Fitting a nanobody to a sugar epimerase

How does a binder grip a surface where aromatic rings and aliphatic side chains lie among polar groups and backbone? Covering a nonpolar group releases ordered water, while covering a polar one takes away its hydrogen bonds to solvent. That is the problem at this site, built of strands and loops, on dTDP-4-dehydrorhamnose 3,5-epimerase from Hungatella.

The target sequence, possibly one domain of the protein: MGGFKFEQCGNIEGLYLVEPQVFSDERGYNLEAYHAGSFRDAGLDMVFVQDNLSMSAKGTLRGMHFQKNYQQGKLVCVVSGEVFDAVVDIRDGSRTYGQWFGTVLSAETKNMLYVPEGFAHGFLVLSDTAVFMVS

The starting nanobody: QVQLVESGGGLVQAGGSLRLSCAASGFTSRILSTHWYRQAPGKEREWVAAIESNNGNTHYADSVKGRFTISRDNAKNTVYLQMNSLKPEDTAVYYCNVLTLGRGYDFSNYWGQGTQVTVSA

Predicted structure:
């Protein structure tokens, strides 16, 4: 039983929109943001070694590049607010080298983005503030 | 020379409509998305809508969903904001914002000068 829905972003291999299963009632909600078994079943076999959490003001534009020697895939999640999140495939030898994907990620929709190693990544804060987590 | 030129603002009565235009020129970098923002008197600038350049997908702030529509004319390099059922609280200077990706895969954004929309009761 998979609690996650993985949707490849266009034709870019390994790049997924990830929808978690959300359990809600009148008191709030609960979800698994990551589950190693579920991701492995979807073909995503990774070990996250660091989570970064940041809060950014509206209009903030931030770019992030992967680090070659310690880089692995990243799971991008918006805990509060809304961002426009964009990635570019810069993997050597990729059939989709130089192609990009971007979309709005928000705390309301709870959609996440799984970004393989070898991508450039950036986001633009759309809401008053955004709390942004990268695993 | 990069330029973003907004037009189409004006004075309109509540319940009316306006269409804003954002004409883009001089961009050598790849445009990823175009956004509309607005700033009401005494308020901070707020995001209103976005359109993705590669697939045309659109996104809206809750305050304008169902009333505003963002669209793109690729032949004219122009993005539009159709504003229907306007309310006095929509009164603001509306700004176009373009997110770009450079040859070095650096992200940048550019702002227009803004166009005034005034909605009278």
């Amino acid at each position: 039983m998979g609690g996650f829905k993985f949707e490849q972003c266009g034709n870019i291999e390994g790049l997924y929109l990830v929808e978690p299963q959300v359990f809600s009632d009148e008191r709030g909600y609960n979800l698994e943001a990551y589950h190693a078994g579920s991701f492995r079943d979807a073909g995503l076999d990774m070990v996250f070694v660091q989570d970064n959490l940041s809060m950014s003001a509206k209009g903030t534009l931030r770019g992030m590049h992967f680090q070659k020697n310690y880089q692995q895939g990243k799971l991008v999640c918006v805990v509060s607010g809304e961002v426009f999140d964009a990635v570019v495939d810069i993997r050597d030898g990729s059939r989709t080298y130089g192609q990009w994907f971007g979309t709005v990620l928000s705390a309301e929709t709870k959609n996440m983005l799984y970004v393989p190693e070898g991508f450039a990544h950036g986001f633009l804060v759309l809401s008053d503030t955004a709390v942004f987590m990268v695993s | 020379q990069v330029q973003l030129v907004e037009s189409g603002g004006g004075l309109v009565q509540a319940g009316g409509s306006l269409r804003l235009s954002c004409a883009a020129s001089g961009f050598t970098s790849r445009i990823l998305s175009t956004h509309w923002y607005r700033q009401a008197p005494g308020k901070e600038r707020e995001w209103v809508a976005a359109i993705e350049s590669n697939n045309g997908n659109t996104h809206y702030a809750d305050s304008v969903k169902g009333r505003f529509t963002i669209s793109r004319d690729n032949a004219k390099n122009t993005v539009y904001l159709q504003m229907n059922s306007l309310k006095p609280e929509d009164t603001a200077v509306y700004y176009c914002n373009v997110l770009t990706l450079g040859r070095g895969y650096d992200f940048s954004n550019y702002w227009g000068q803004g166009t005034q929309v005034t909605v009278s009761a």

All structures and binding effects here are computed predictions, with no experimental measurement behind them. Numbering runs sequentially along each chain and follows no antibody scheme. Each round mutates the incumbent, the best binder design so far.

Does lysine in place of Leu32, in the binder's CDR1 loop, cost us anything? Result: yes, predicted binding falls sharply. Leu32 rests against the target's Trp100, and the lysine variant has no reliable bound position. A charge is probably unwelcome at this nonpolar contact.

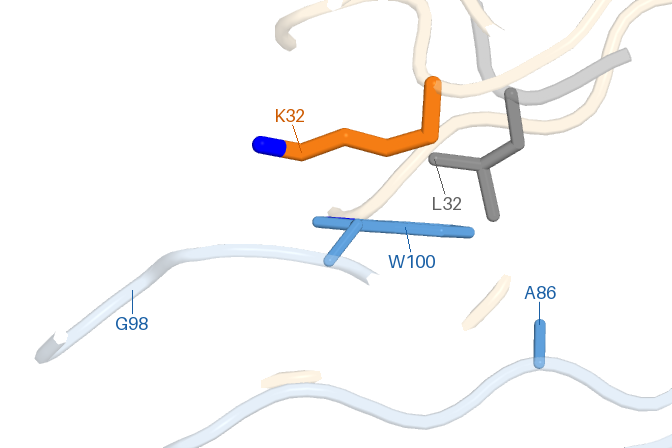
Lysine (orange) in place of Leu32 (gray), with target residues Ala86, Gly98 and Trp100 (blue). Each close-up shows one of several predicted models, with close polar atoms joined by dashes; a bond that most other predictions lack is treated as absent in the text.

Does asparagine in place of Ser33, next door, give better affinity than the incumbent has? Result: no, far poorer predicted affinity. Ser33 touches the target's Phe84. There may be little room for a larger polar group, though this variant cannot be placed well enough to tell.

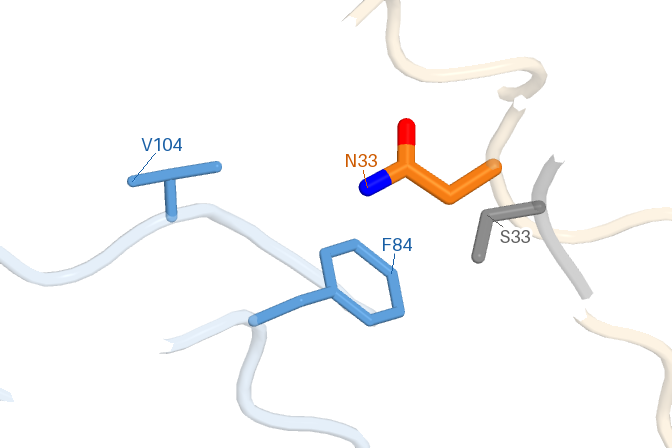
Asparagine in place of Ser33, with target Phe84 and Val104.

With asparagine in place of Leu32 and tyrosine in place of CDR2's His59, do we gain or lose affinity? Result: we lose heavily in the prediction. The original residues meet target Trp100 and Val104 respectively, and the variant finds no convincing fit. Polarity at position 32 is again a suspect, but either mutation could be responsible.

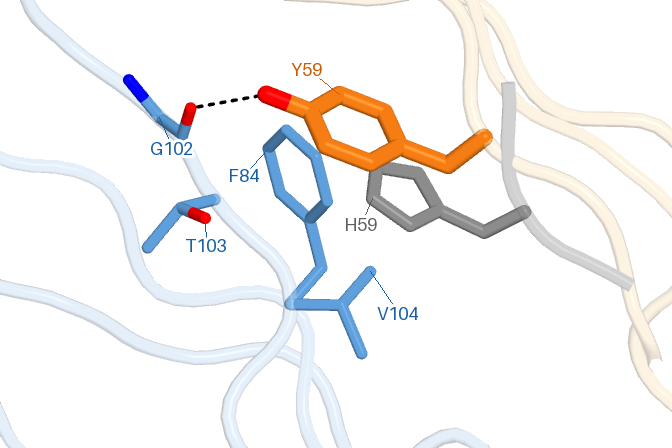
Tyrosine in place of His59, with target Phe84, Thr103 and Val104.

Is isoleucine in place of Leu32 an upgrade? Result: yes, a predicted upgrade. Isoleucine keeps the contact with target Trp100, and the binder's Leu101 now reaches that ring too. Moving the branch closer to the backbone seems to improve the fit while preserving nonpolar character. This becomes the incumbent.

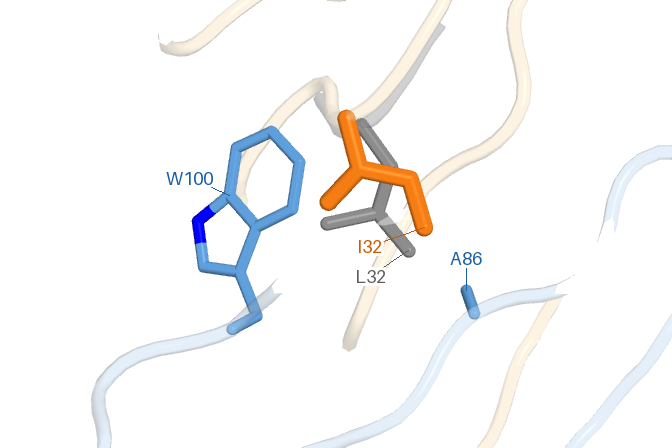
Isoleucine in place of Leu32, with target Ala86 and Trp100.

Do valine in place of CDR2's Ser53 and isoleucine in place of CDR3's Ser108 make a poorer binder? Result: yes, a poorer one, as modelled. Ser53 touches target Trp100, whereas valine finds no lasting partner, and position 108 only grazes target Leu61 either way. Gains elsewhere, including a salt bridge from binder Lys65 to target Glu108, apparently cannot compensate.

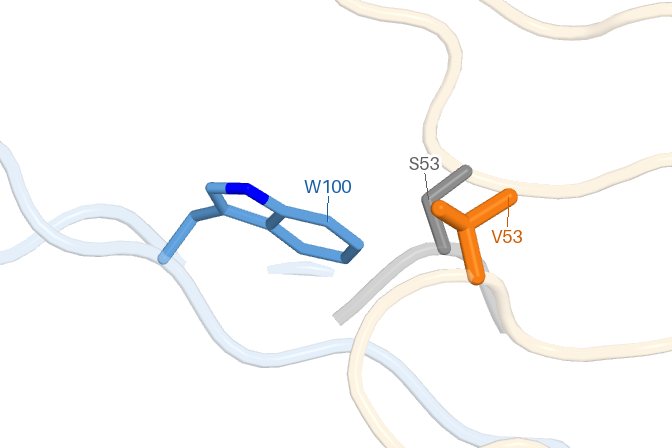
Valine in place of Ser53, with target Trp100.

Does phenylalanine in place of Ile32 cost us anything? Result: no cost; predicted binding roughly holds. The ring spreads beyond target Trp100 to Phe84, Ala86, Phe101 and Gly102. Meanwhile binder Arg30 loses its hydrogen bond to the target's Gly98 backbone, and binder Glu52 trades its bond to target Thr103 for one to the Gly102 backbone. Gains and losses may cancel, and Ile32 stays.

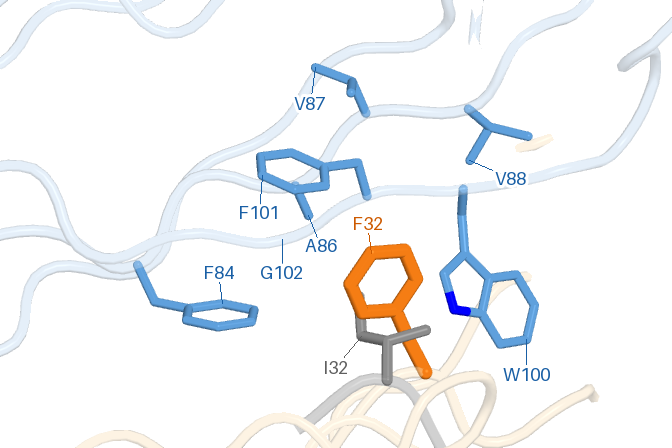
Phenylalanine in place of Ile32, with target Phe84, Ala86, Trp100, Phe101 and Gly102.

Do leucine in place of CDR2's Glu52 and valine in place of Ser108 give better affinity? Result: no, much poorer computed affinity. Leucine still meets target Phe84 and Gly102 but loses Thr103, to which glutamate donates no proton but offers a hydrogen bond acceptor. Val108 has no stable contact. Binder Arg45 also loses its backbone hydrogen bond to target Lys58, and binder Leu101 leaves target Trp100, suggesting a wider disturbance that we cannot assign to either mutation.

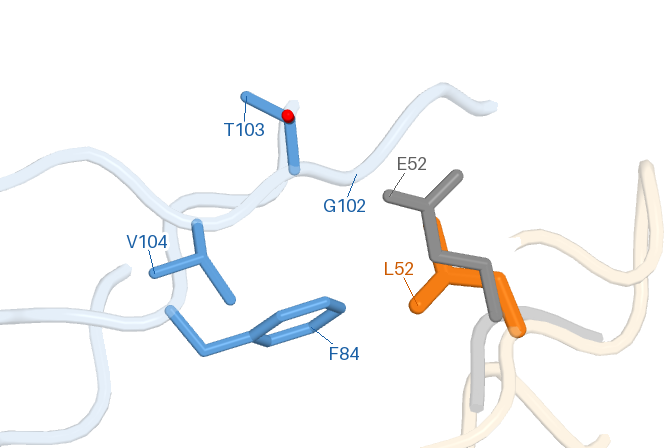
Leucine in place of Glu52, with target Phe84, Gly102 and Thr103.

With leucine in place of Phe107 and glutamine in place of Asn109, both in CDR3, do we gain or lose? Result: we gain predicted affinity. Leucine keeps target Leu61 and Gly122, exchanging Ala86 and His121 for Met64. Position 109 moves from target Leu61 to Leu124. A smaller hydrophobe and a longer amide may suit this patch together, although contacts also shift in the other binder loops. Both mutations carry forward.

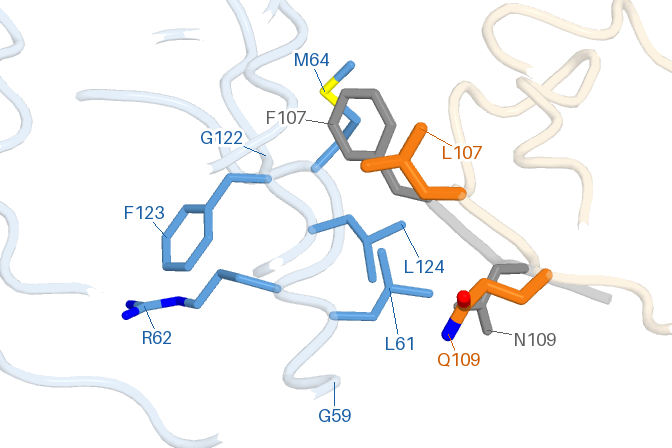
Leucine in place of Phe107 and glutamine in place of Asn109, with target Leu61, Met64, Gly122 and Leu124.

Is tyrosine in place of His59, with arginine in place of CDR3's Tyr105, an upgrade? Result: no, a predicted downgrade. Tyr105 lies against target Met64, Val88 and Ile90; arginine gives up Val88 and hydrogen bonds to target Tyr97. Tyr59 bonds to target Thr103, while binder Glu52 loses its bonds there and to the Val104 backbone. The new polar contacts may not repay the loss of the ring at 105.

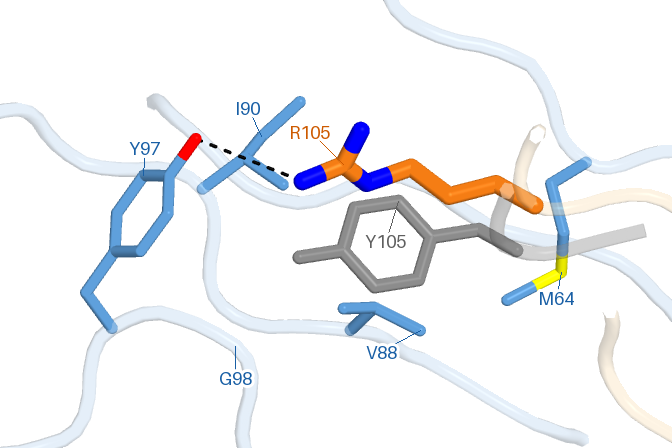
Arginine in place of Tyr105, with target Met64, Val88, Ile90 and Tyr97.

Do isoleucine in place of CDR1's Arg30 and valine in place of Glu52 make a poorer binder? Result: no, a better one is predicted. Ile30 keeps arginine's contact with target Trp100. Val52 gives up glutamate's hydrogen bonds and sits against target Phe84 and Trp100, while binder Asn54 gains a bond to the Trp100 backbone. Compact hydrophobes plausibly cover these rings at less cost than charges, which must shed water. The pair joins the incumbent, with the credit undivided.

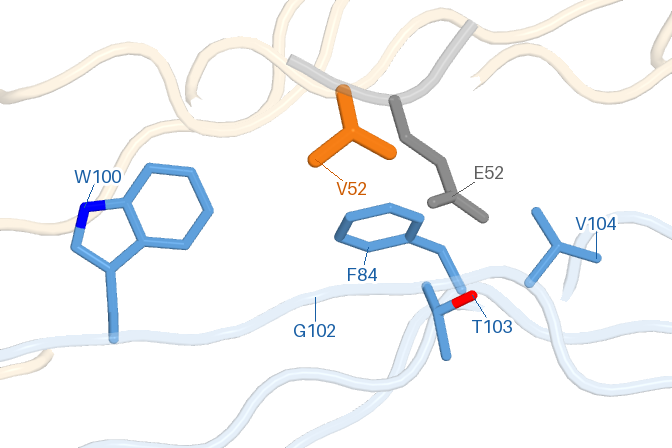
Valine in place of Glu52, with target Phe84, Trp100 and Thr103.

Do glycine in place of Tyr105 and phenylalanine in place of Leu107 cost us anything? Result: yes, modelled binding weakens. Glycine has no side chain to cover target Met64, Val88 and Ile90. Phe107 regains target Ala86 and His121 but leaves Gly63 and Met64. Both mutations withdraw from the methionine, which may contribute to the loss.

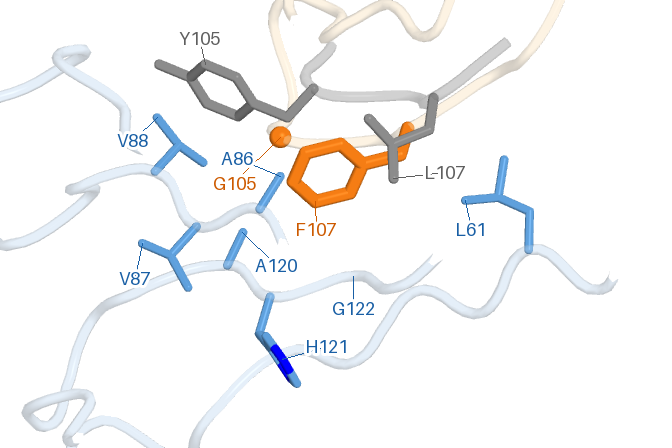
Glycine in place of Tyr105 and phenylalanine in place of Leu107, with target Leu61, Ala86, Val88 and His121.

Does phenylalanine in place of Tyr105 give better affinity? Result: no, about equal predicted affinity. It covers the same target residues, Met64, Val88 and Ile90, so the ring appears to do the work and the hydroxyl looks dispensable. Tyr105 stays.

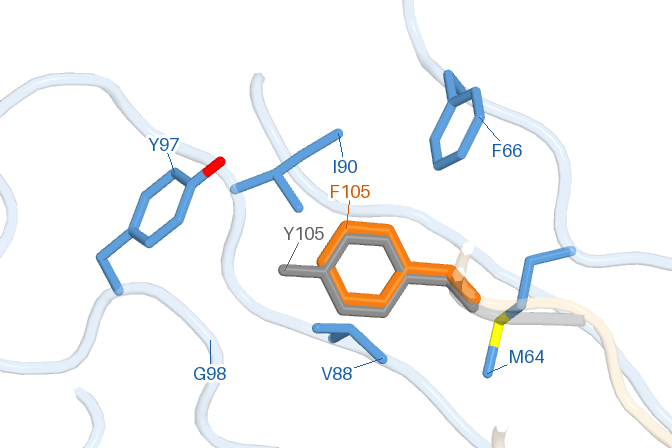
Phenylalanine in place of Tyr105, with target Met64, Val88 and Ile90.

Does lysine in place of Ser108 gain or lose affinity? Result: neither; computed affinity is essentially unchanged. Both residues merely brush target Leu61, so the new charge can presumably remain in water. The incumbent keeps its serine.

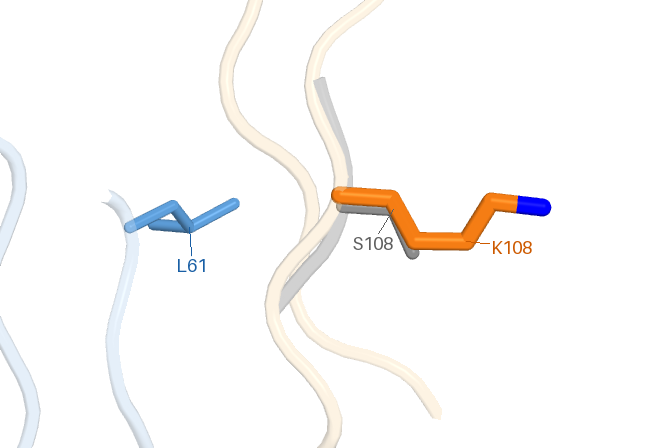
Lysine in place of Ser108, with target Leu61.

Is proline in place of Val52, with isoleucine in place of Leu107, an upgrade? Result: no, a large predicted downgrade. Proline keeps target Phe84 but exchanges Trp100 for Gly102. Isoleucine keeps target Leu61, Met64 and Gly122 but loses Gly63. These modest changes hardly explain so large a fall; proline may also strain the CDR2 backbone.

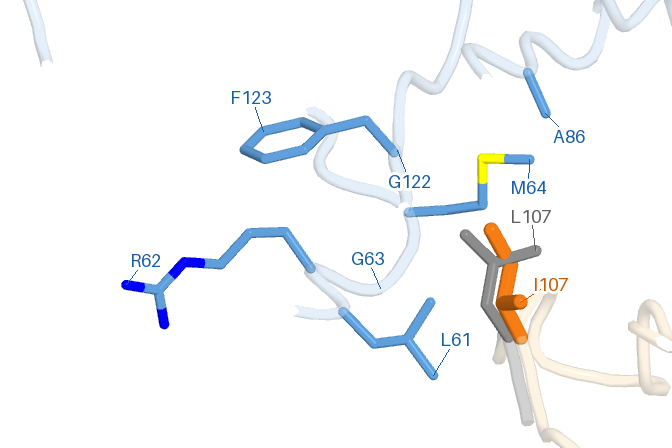
Isoleucine in place of Leu107, with target Leu61, Gly63, Met64 and Gly122.

Do histidine in place of Leu107 and phenylalanine in place of Gln109 make a poorer binder? Result: yes, far poorer by prediction. Histidine hydrogen bonds to the target's Met64 backbone but leaves Leu61 and Gly122, while Phe109 touches target Leu61 as well as Leu124. The binder shifts, and its Leu101 parts from target Trp100. A polar ring at 107, added bulk at 109, or both may unseat it.

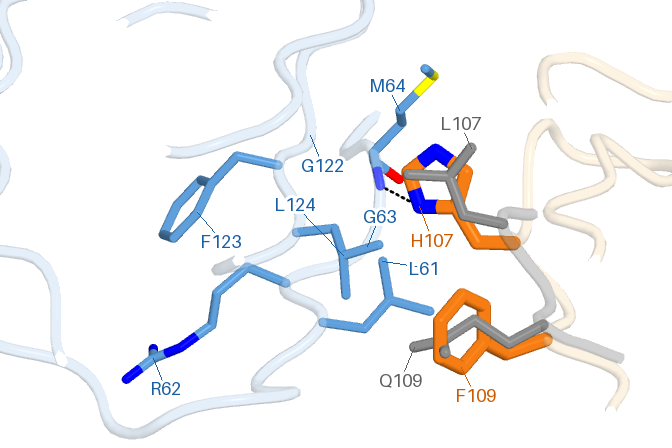
Histidine in place of Leu107 and phenylalanine in place of Gln109, with target Leu61, Met64 and Leu124.

Do valine in place of Tyr105 and phenylalanine in place of Leu107 cost us anything? Result: yes, expected binding drops. Valine keeps target Met64 and Val88 but trades Ile90 for Ala120, and phenylalanine trades target Gly63 for Ala86. Both remain nonpolar, which suggests that reach and shape matter here too.

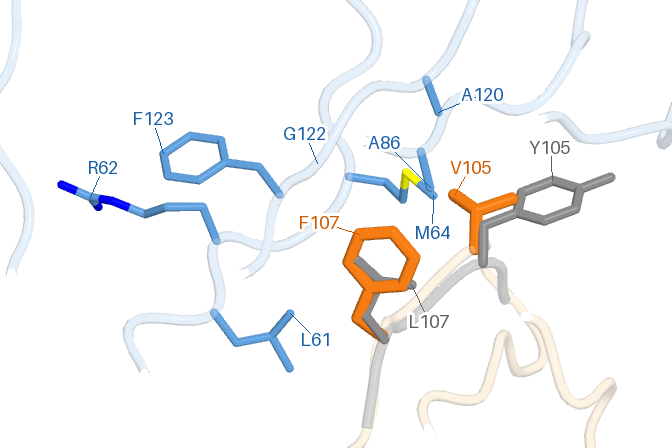
Valine in place of Tyr105 and phenylalanine in place of Leu107, with target Leu61, Met64, Ala86 and Ala120.

Do valine in place of Ile32 and glycine in place of Ser33 give better affinity? Result: no, poorer predicted affinity. Valine still meets target Phe84 and Trp100, but glycine scarcely reaches Phe84. Binder Val52 loses its contact with target Trp100, and binder Asn54 its hydrogen bond there. Trimming both side chains may loosen the fit around these rings.

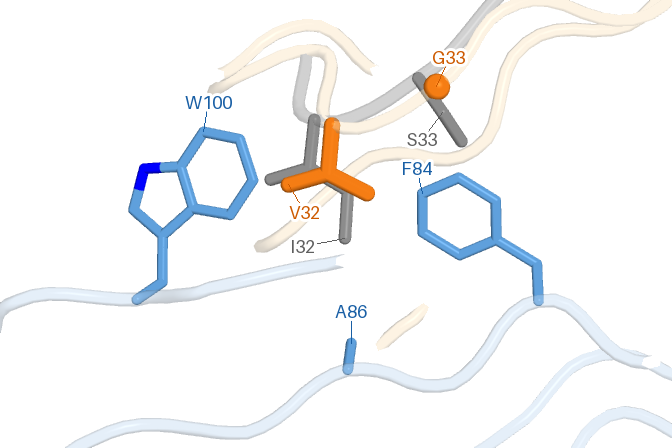
Valine in place of Ile32 and glycine in place of Ser33, with target Phe84, Ala86 and Trp100.

The best design overall is therefore the incumbent from round ten, with isoleucine in place of both Arg30 and Leu32, valine in place of Glu52, leucine in place of Phe107 and glutamine in place of Asn109. It is predicted to bind far better than the starting nanobody, and its interface is modelled with confidence.

Its sequence: QVQLVESGGGLVQAGGSLRLSCAASGFTSIIISTHWYRQAPGKEREWVAAIVSNNGNTHYADSVKGRFTISRDNAKNTVYLQMNSLKPEDTAVYYCNVLTLGRGYDLSQYWGQGTQVTVSA

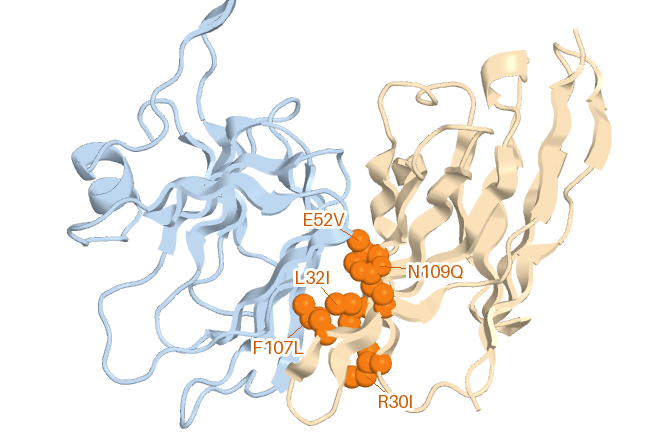
The final complex, with the target pale blue, the binder pale orange and the side chains that differ from the start as orange spheres.

So what does this target want from a binder? Around its Phe84 and Trp100, the predictions favor branched nonpolar side chains: isoleucine at binder position 32, where phenylalanine does about as well, and Ile30 with Val52, tested as a pair. A small serine at 33 completes that patch.

In CDR3, they favor an aromatic ring at 105 over target Met64, Val88 and Ile90, and Leu107 against target Leu61, Met64 and Gly122, paired with Gln109 against target Leu124. Binder position 108 seems to contribute little and tolerates lysine. The framework supplies polar contacts, never mutated here, from Glu44 and Arg45 to target Lys58.

The predictions argue against lysine at binder position 32 and asparagine at 33. With less certainty, because the mutations come in pairs, they also disfavor leucine or proline at 52, valine at 53, tyrosine at 59, trimming 32 and 33, removing the ring at 105 and replacing Leu107. Extra hydrophobicity or a new hydrogen bond is no guarantee: the favored designs cover the target's nonpolar patches with side chains of matching shape.